The starting design was an antibody Fv modelled against a DUF3509 domain-containing protein, with VH lying over the target's strands and loops and VL reaching from a strand onto a helix.

Target sequence: MSIQHRTQDAIRTLTAAFAPFDCLIQATRKGNFSFTIVDQHGVACHSERLYPEQYDDSGKMEEVINRVRKKTLAA

Starting design: VH: QVQLVQSGAEVKKPGASVKVSCKASGYNSHGNIIHWVRQAPGQGLEWMGWISLSDGESNYAQKVQGRVTMTADTSTSTAYMDLRSLRSDDTAVYYCARIRRSYGESVWGQGTTVTVSS VL: DIVMTQTPLSLSVTPGQPASISCKSSQSFGEFYPYNYLYWYLQKPGQPPQLLIYEASKRYSGVPDRFSGSGSGTDFTLKISRVEAEDVGIYYCMQGLMLPLTFGQGTKVEIK

A model of the two together, with the target as the first chain:
């Protein structure tokens, strides 16, 4: 699967994991992307950059999602 | 209802800078992400970046990277967009907007006309 | 950047007749994406854009039911079942999938 396909899949997974919160995505050609989670009140709760080594590993991706959920939902 | 009120029209010479303000107010004014979008005369809409009113985090369009600074005053819920080294093709109406994609929210300021001429 | 391409760029419509505007994206929004981040705006002369449709097919609050949106993947359509004089202006589609947010070129709708 191309890096572009894997990046799109990662973005889809991330966006679904935080629905209905908005997820502001900016990607690069190297497959890195940054995301910002925006809550239901329009507050930017979290920003982070993800790399292929994180999102190509389902365990690492799950750990990122769980960590960010704990931070953003606890607020 | 959230309202976005922008500063007034500006006339500038090439090489100058301009700073446009955008004040968020009204019911449900907790929205902290402000997008900046511009529209040259007779042209379409061009996204310039976003800024968080809560912590000042920002992200700029690559086309204006290096010439733009977006700042926020969280105590007054006001976003600022500072565009430097102005060129004639920066002539446009500059909008601030609150766009929440998942909640169908789209609130736009009235626009600020910036004219750059020699 | 995701390129949004609108057709037609101009439309002259007899009052009461239907109108249809196409918007095509350079990247697929995907069928399993939880949201189609595709939006339709109307910009009347001298005014900021106003939202008509979000998530490809959902009407924004207060928008008349003669406006409808449809589509998925790369192909999206705005339909106006009966064009009225107040519908005159420039229509834009916008994608909110990725930054930069990008707009179509606009479709000018006029009454003839």
């Amino acid at each position: 699967m191309s890096i572009q396909h894997r990046t799109q899949d990662a973005i889809r997974t991330l966006t679904a994991a935080f629905a209905p919160f908005d997820c502001l995505i900016q990607a690069t050609r190297k497959g890195n992307f940054s995301f910002t989670i925006v809550d239901q009140h329009g507050v930017a709760c979290h920003s982070e950059r993800l790399y292929p080594e994180q999102y190509d590993d389902s365990g690492k991706m799950e750990e990122v999602i769980n960590r960010v959920r704990k931070k953003t939902l606890a607020a | 209802q959230v309202q976005l009120v922008q500063s007034g029209a500006e006339v500038k010479k090439p090489g100058a800078s301009v700073k446009v303000s955008c004040k968020a107010s009204g019911y449900n004014s907790h929205g902290n992400i402000i997008h900046w979008v511009r529209q040259a005369p007779g042209q379409g809409l061009e996204w310039m970046g976003w800024i968080s009113l809560s912590d000042g985090e920002s992200n700029y369009a690559q086309k204006v990277q290096g010439r733009v600074t977006m700042t926020a005053d969280t105590s007054t819920s006001t976003a600022y967009m500072d565009l430097r080294s102005l060129r004639s093709d920066d002539t446009a109406v500059y909008y601030c907007a609150r766009i929440r994609r998942s909640y169908g929210e789209s609130v736009w300021g009235q626009g600020t006309t910036v004219t750059v001429s020699s | 950047d995701i390129v949004m391409t609108q057709t037609p760029l101009s439309l002259s419509v007899t009052p009461g007749q239907p109108a249809s505007i196409s918007c095509k994206s350079s990247q697929s929004f995907g069928e399993f994406y939880p949201y189609n981040y595709l939006y339709w705006y109307l910009q009347k002369p001298g005014q900021p854009p106003q939202l008509l449709i979000y998530e490809a097919s959902k009407r924004y609050s207060g928008v008349p039911d003669r406006f409808s949106g449809s589509g998925s993947g790369t192909d999206f359509t705005l339909k106006i079942s009966r064009v009225e004089a107040e519908d005159v202006g420039i229509y834009y589609c916008m994608q909110g999938l990725m930054l930069p947010l990008t707009f179509g070129q606009g479709t000018k709708v006029e009454i003839k």

All structures and effects on binding were computed rather than measured. Numbering is sequential along each chain, and residues without a VH or VL label belong to the target.

VH Ile33 rested against Val38 and formed a backbone hydrogen bond with Gly42, while VL Leu99 paired similarly with Ile25. VH Trp50 covered Leu24 and Thr36, CDR-H3 engaged the regions around Asp22 and Gln40, and CDR-L1 lay along the helix bearing Arg12 and Thr15.

## Step 1: VH I33F + VL F32D + VL L99F

The VH I33F + VL F32D + VL L99F variant underperformed the starting baseline in predicted binding. It enlarged the residues paired with Gly42 and Ile25 and put an acid where VL Phe32 had grazed Arg12. Crowding was plausible, but no reliable pose emerged and no single mutation could be blamed.

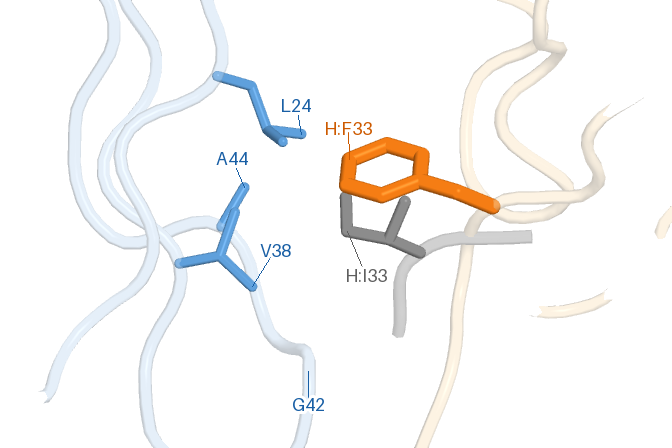
VH I33F is shown with Leu24, Val38, Gly42 and Ala44, with the old side chain gray, the new one orange and target residues blue. Only one of the repeated predictions is pictured each time, with dashes for its possible hydrogen bonds; a bond that most other predictions lack is treated as absent in the text.

## Step 2: VH I33T

Computationally, the binder carrying VH I33T bound less favorably than the baseline. Threonine keeps isoleucine's branching but is smaller and polar. Although the variant could not be placed confidently, the result suggested that nonpolar contact with Val38 mattered.

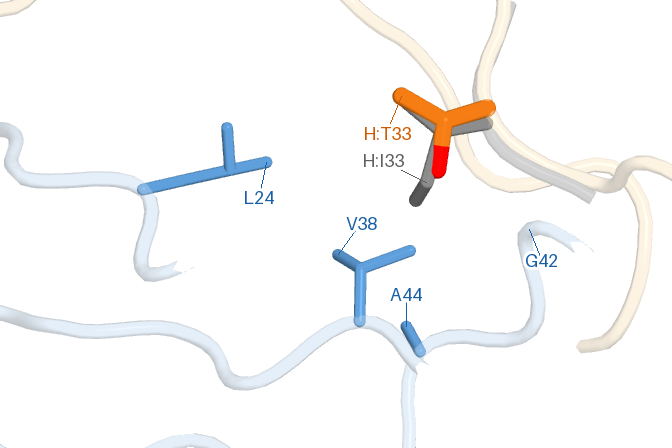
VH I33T is shown with target Leu24, Val38, Gly42 and Ala44.

## Step 3: VH Y103F

The VH Y103F variant's affinity was estimated to be close to the baseline's, and the mutation was not retained. Phenylalanine kept the contact with Gln40 and also met Pro20, so the hydroxyl appeared dispensable in this background.

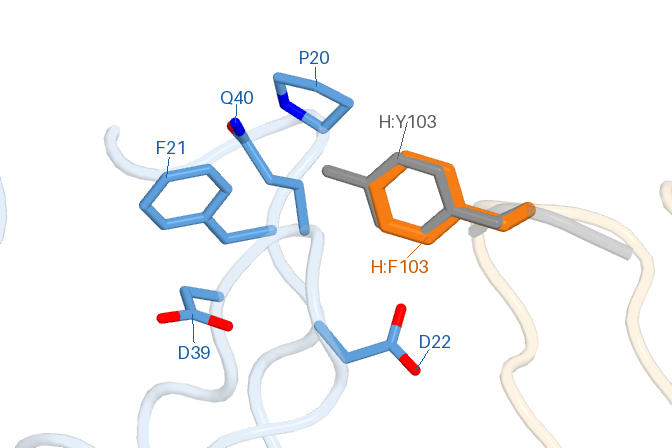
VH Y103F is shown with target Pro20, Phe21, Asp22, Asp39 and Gln40.

## Step 4: VH S102R

VH S102R merited attention because it improved predicted binding, and it entered the baseline. Serine had hydrogen-bonded to Asp22 and the Pro20 backbone. Arginine kept the Pro20 bond and lay against that residue, but gave up the Asp22 bonds. VH Arg101 also lost its backbone bond to Asp22, and VL Pro34 its contact with Ala16. Packing the long side chain against proline may have outweighed these losses.

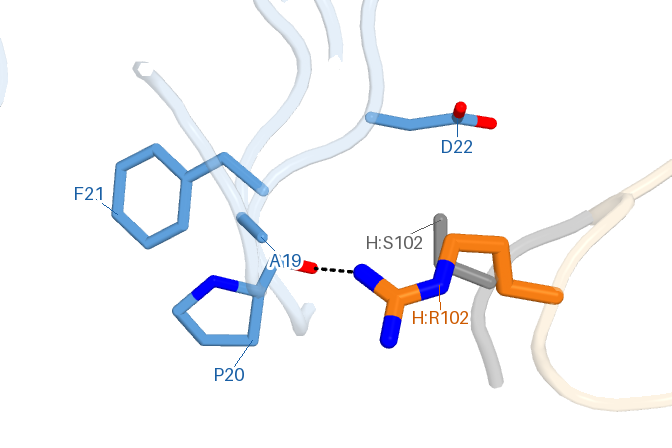
VH S102R is shown with target Ala19, Pro20, Phe21 and Asp22.

## Step 5: VH G31M + VL P34N + VL L99I

With VH G31M + VL P34N + VL L99I in place, predicted binding fell. In the baseline, VH Gly31 skirted Gly42 to Ala44, VL Pro34 touched Thr15, and VL Leu99 lay against Ile25 and Gln26. Replacing glycine and proline could have reshaped the loops, and isoleucine brought a branch nearer the paired backbone, but no dependable structure distinguished these possibilities.

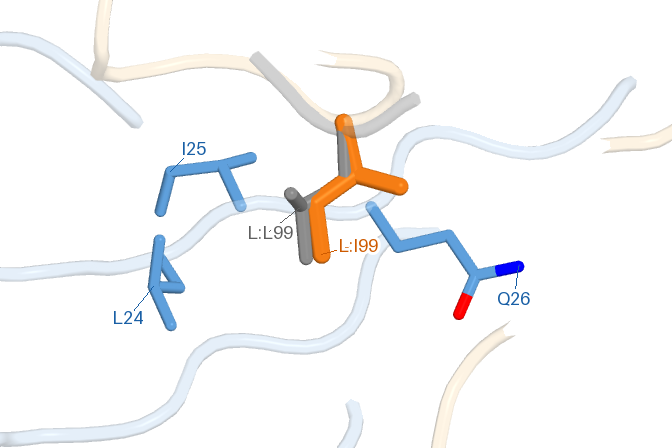
VL L99I is shown with target Leu24, Ile25 and Gln26.

## Step 6: VH Y103V + VL Y33F + VL L99E

The VH Y103V + VL Y33F + VL L99E variant fell far short of the baseline in modelled binding. It removed the VH ring lying on Gln40, took the hydroxyl from the VL ring on Ile11, and charged the position beside Ile25. A carboxylate against that nonpolar residue could have been costly, although the pose was uncertain and the effects inseparable.

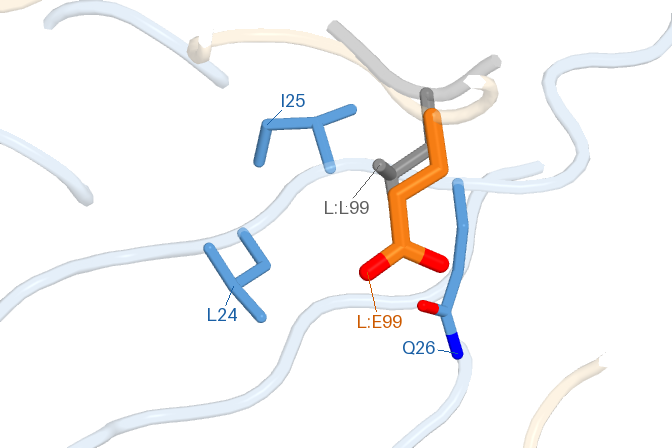
VL L99E is shown with target Leu24, Ile25 and Gln26.

## Step 7: VL M98G

In the calculations, the binder carrying VL M98G bound much less favorably than the baseline. Methionine had spanned Ile11, Ile25 and Ala27, and glycine yielded no trustworthy pose. This single mutation probably vacated a hydrophobic patch, and may also have loosened CDR-L3.

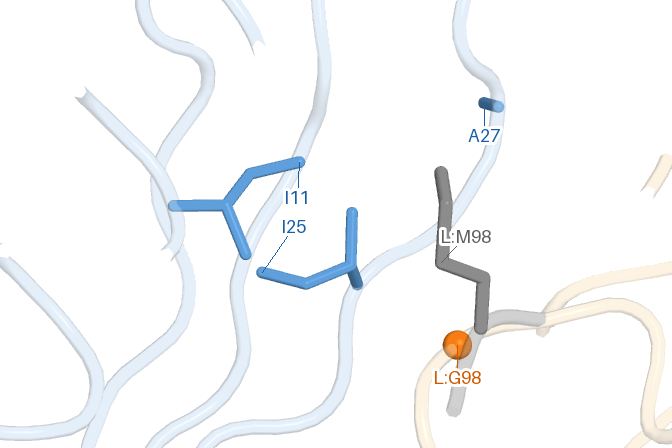
VL M98G is shown with target Ile11, Ile25 and Ala27.

## Step 8: VH H30A + VH N32I + VL L99K

The affinity of VH H30A + VH N32I + VL L99K was estimated to be far below the baseline's. VH His30 had only brushed Val43, whereas VH Asn32 had bonded to the His41 backbone, which an isoleucine side chain cannot do. The new geometry was unresolved. Variants with either charge at VL position 99 had now fared very poorly, consistent with a nonpolar preference, though both carried other mutations.

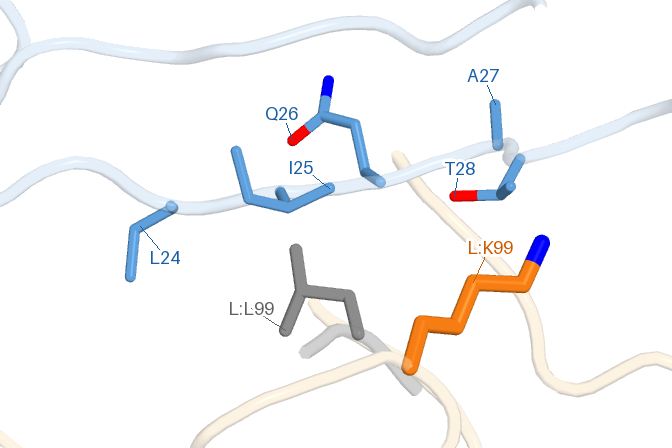
VL L99K is shown with target Leu24, Ile25, Gln26, Ala27 and Thr28.

## Step 9: VH S54T + VH N59D + VH R100Q

VH S54T + VH N59D + VH R100Q merited attention because it impaired predicted binding. VH Ser54 and VH Asn59 had made marginal contacts, while VH Arg100 had bonded to the Gln40 backbone and leaned on His41 and Gly42. Losing arginine's reach and charge was a reasonable explanation, but there was no reliable pose to support it.

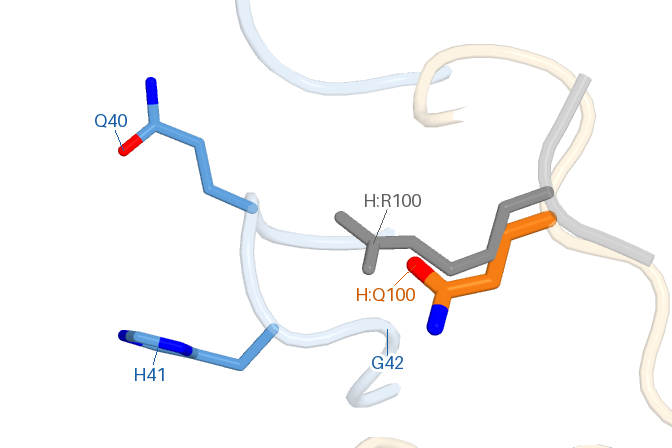
VH R100Q is shown with target Gln40, His41 and Gly42.

## Step 10: VH N32V + VH S52N + VH Y103N

With VH N32V + VH S52N + VH Y103N in place, computed binding dropped sharply. The mutations removed the amide bonded to His41, enlarged a serine grazing Ala44, and replaced the tyrosine that engaged Pro20 and Gln40. The complex could not be modelled confidently, but as in step 6, losing the VH Tyr103 ring may have contributed.

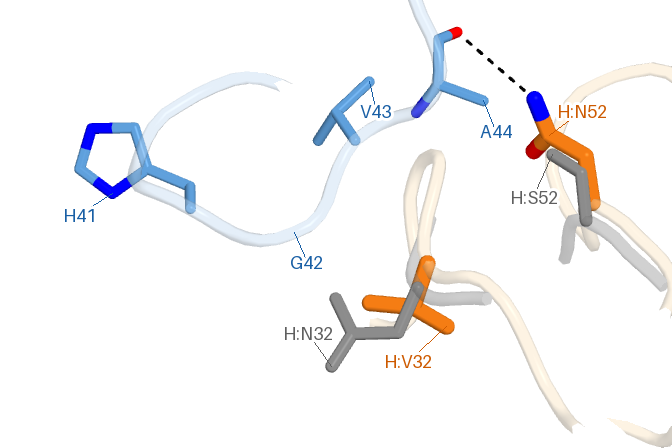
VH N32V and VH S52N are shown with target His41, Gly42, Val43 and Ala44.

## Step 11: VH R101F

The VH R101F variant greatly outperformed the baseline in predicted binding and replaced it. Arginine had formed a salt bridge with Asp22, bonded to the Cys23 backbone and touched Leu24. Phenylalanine lay across Asp22 and Leu24, and its backbone bonded to Asp22, as did that of VH Arg102. The site apparently suited a ring, which is cheaper to strip of water than a charge.

Elsewhere, VH Trp50 regained Leu24 and VL Pro34 regained Ala16. Hydrogen bonds from VH Tyr60 to Gln26 and VH Arg102 to Pro20 disappeared, along with the packing of VH Arg100 against His41.

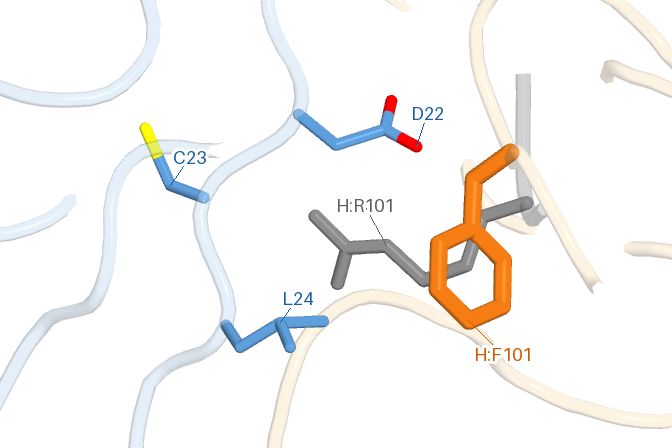
VH R101F is shown with target Asp22, Cys23 and Leu24.

## Step 12: VH N32L + VH R98Y + VL M98L

Computationally, the binder carrying VH N32L + VH R98Y + VL M98L bound more favorably than the baseline, and all three mutations were kept. Both VH positions went from glancing contacts to packing against Gly42, whose lack of a side chain permits close approach. VL Leu98 met Ile25 where methionine had met Ile11 and Ala27. VH Arg100 gained a salt bridge with Asp22 and a bond to the Asp39 backbone, and VH Tyr103 settled against Pro20. Closer coverage of the Gly42 loop may have helped, but no mutation was tested alone.

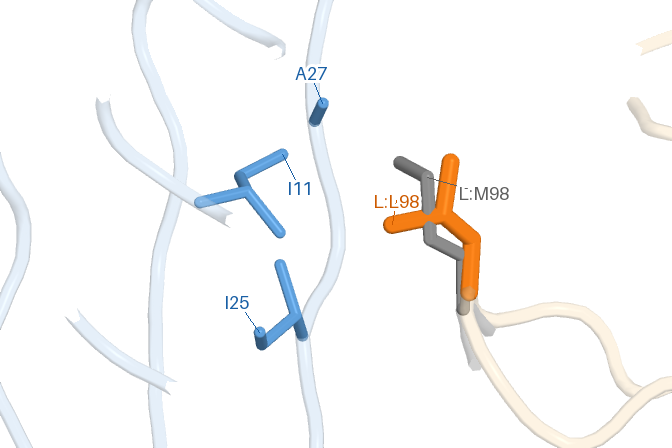
VL M98L is shown with target Ile11, Ile25 and Ala27.

## Step 13: VH I33L

The VH I33L variant's estimated affinity was similar to that of the baseline, which stayed unchanged. Leucine preserved the backbone bond with Gly42 while exchanging Val38 and Ala44 for Leu24. VH Arg102 gained bonds to the Thr15 and Phe21 backbones, and VL Leu99 lost Leu24. Alongside step 2, this suggested that aliphatic bulk mattered more than exact branching.

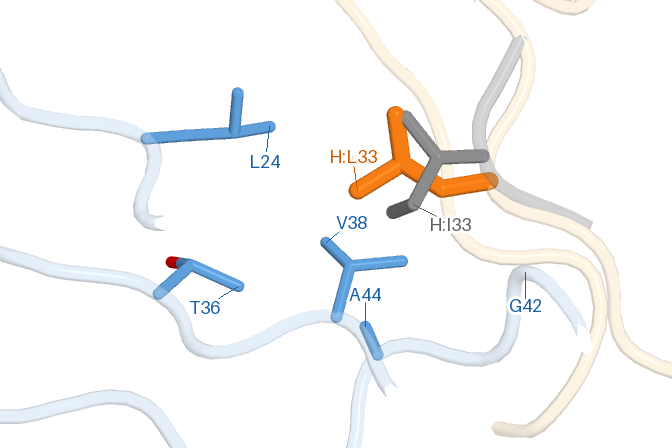
VH I33L is shown with target Leu24, Thr36, Val38, Gly42 and Ala44.

## Step 14: VH S54G + VH S58T + VL Y37K

VH S54G + VH S58T + VL Y37K was of interest because it weakened modelled binding. Neither VH position made much contact before or after. VL Tyr37 had skimmed Thr15, whereas lysine formed a salt bridge with Asp22 and bonded to the Cys23 backbone. Meanwhile, VH Arg100 lost its links to Asp22 and Asp39, and VH Tyr98 traded Gly42 packing for a bond to the His41 backbone. Lysine may therefore have displaced a better partner for Asp22.

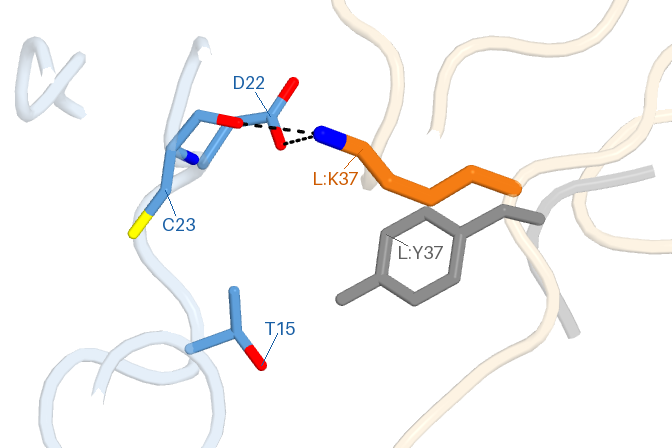
VL Y37K is shown with target Thr15, Asp22 and Cys23.

## Step 15: VH G31I + VH L32N + VL Y33D

With VH G31I + VH L32N + VL Y33D in place, predicted binding fell steeply. VH Ile31 found no stable contact, VH Asn32 only grazed Gly42, and both the VH Ile33 backbone bond and VH Tyr98 packing at Gly42 were lost. VL Asp33 gave up tyrosine's contacts with Ile11 and Arg12, and VL Pro34 left Thr15. Loop and helix contacts thus both seemed to suffer, despite VH Arg102 bonding to the Thr15 and Phe21 backbones and VL Leu98 reaching Ile11.

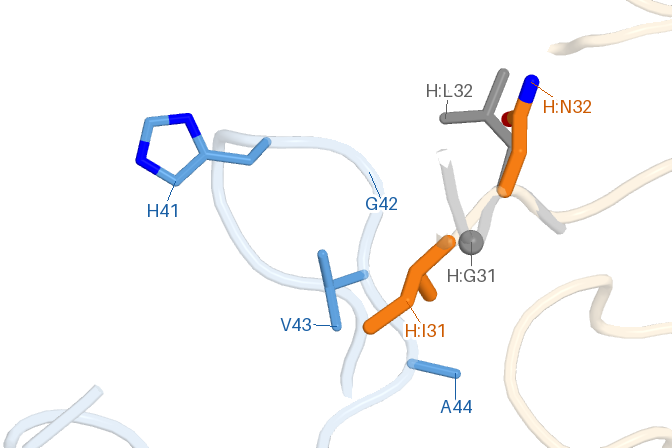
VH L32N and VH G31I are shown with target His41, Gly42, Val43 and Ala44.

## The resulting design

The best design came from step 12 and carried VH N32L + VH R98Y + VH R101F + VH S102R + VL M98L. It was predicted to bind far better than the start, with a confidently modelled interface.

Final design: VH: QVQLVQSGAEVKKPGASVKVSCKASGYNSHGLIIHWVRQAPGQGLEWMGWISLSDGESNYAQKVQGRVTMTADTSTSTAYMDLRSLRSDDTAVYYCAYIRFRYGESVWGQGTTVTVSS VL: DIVMTQTPLSLSVTPGQPASISCKSSQSFGEFYPYNYLYWYLQKPGQPPQLLIYEASKRYSGVPDRFSGSGSGTDFTLKISRVEAEDVGIYYCMQGLLLPLTFGQGTKVEIK

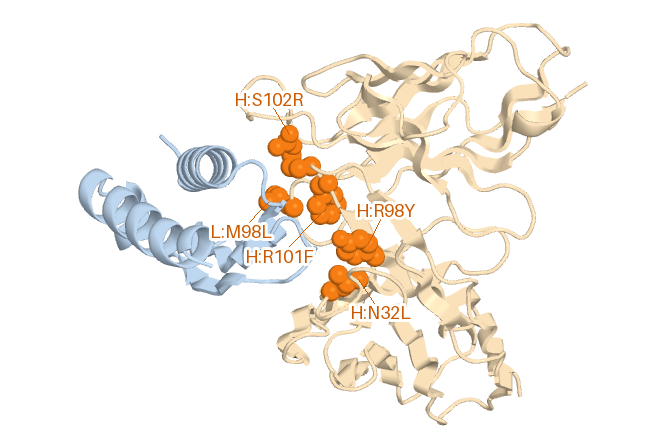
The final complex is shown with the target pale blue, the binder pale orange and side chains that differ from the start as orange spheres.

The predictions favored a CDR-H3 covering Pro20, Asp22 and Leu24, with the clearest evidence for VH Phe101 and VH Arg102. Less directly, they supported a ring at VH position 103, VH Arg100 as the charged partner of Asp22, and VH Leu32 and VH Tyr98 against Gly42. They also favored isoleucine or leucine at VH position 33, methionine or leucine at VL position 98 and, more tentatively, VL Leu99 on the strand and VL Tyr33 on the helix.

The changes to avoid, by these predictions, were shrinking those nonpolar residues or making them polar, adding a possible competitor for Asp22, and disturbing the backbone pairing with Gly42 or Ile25.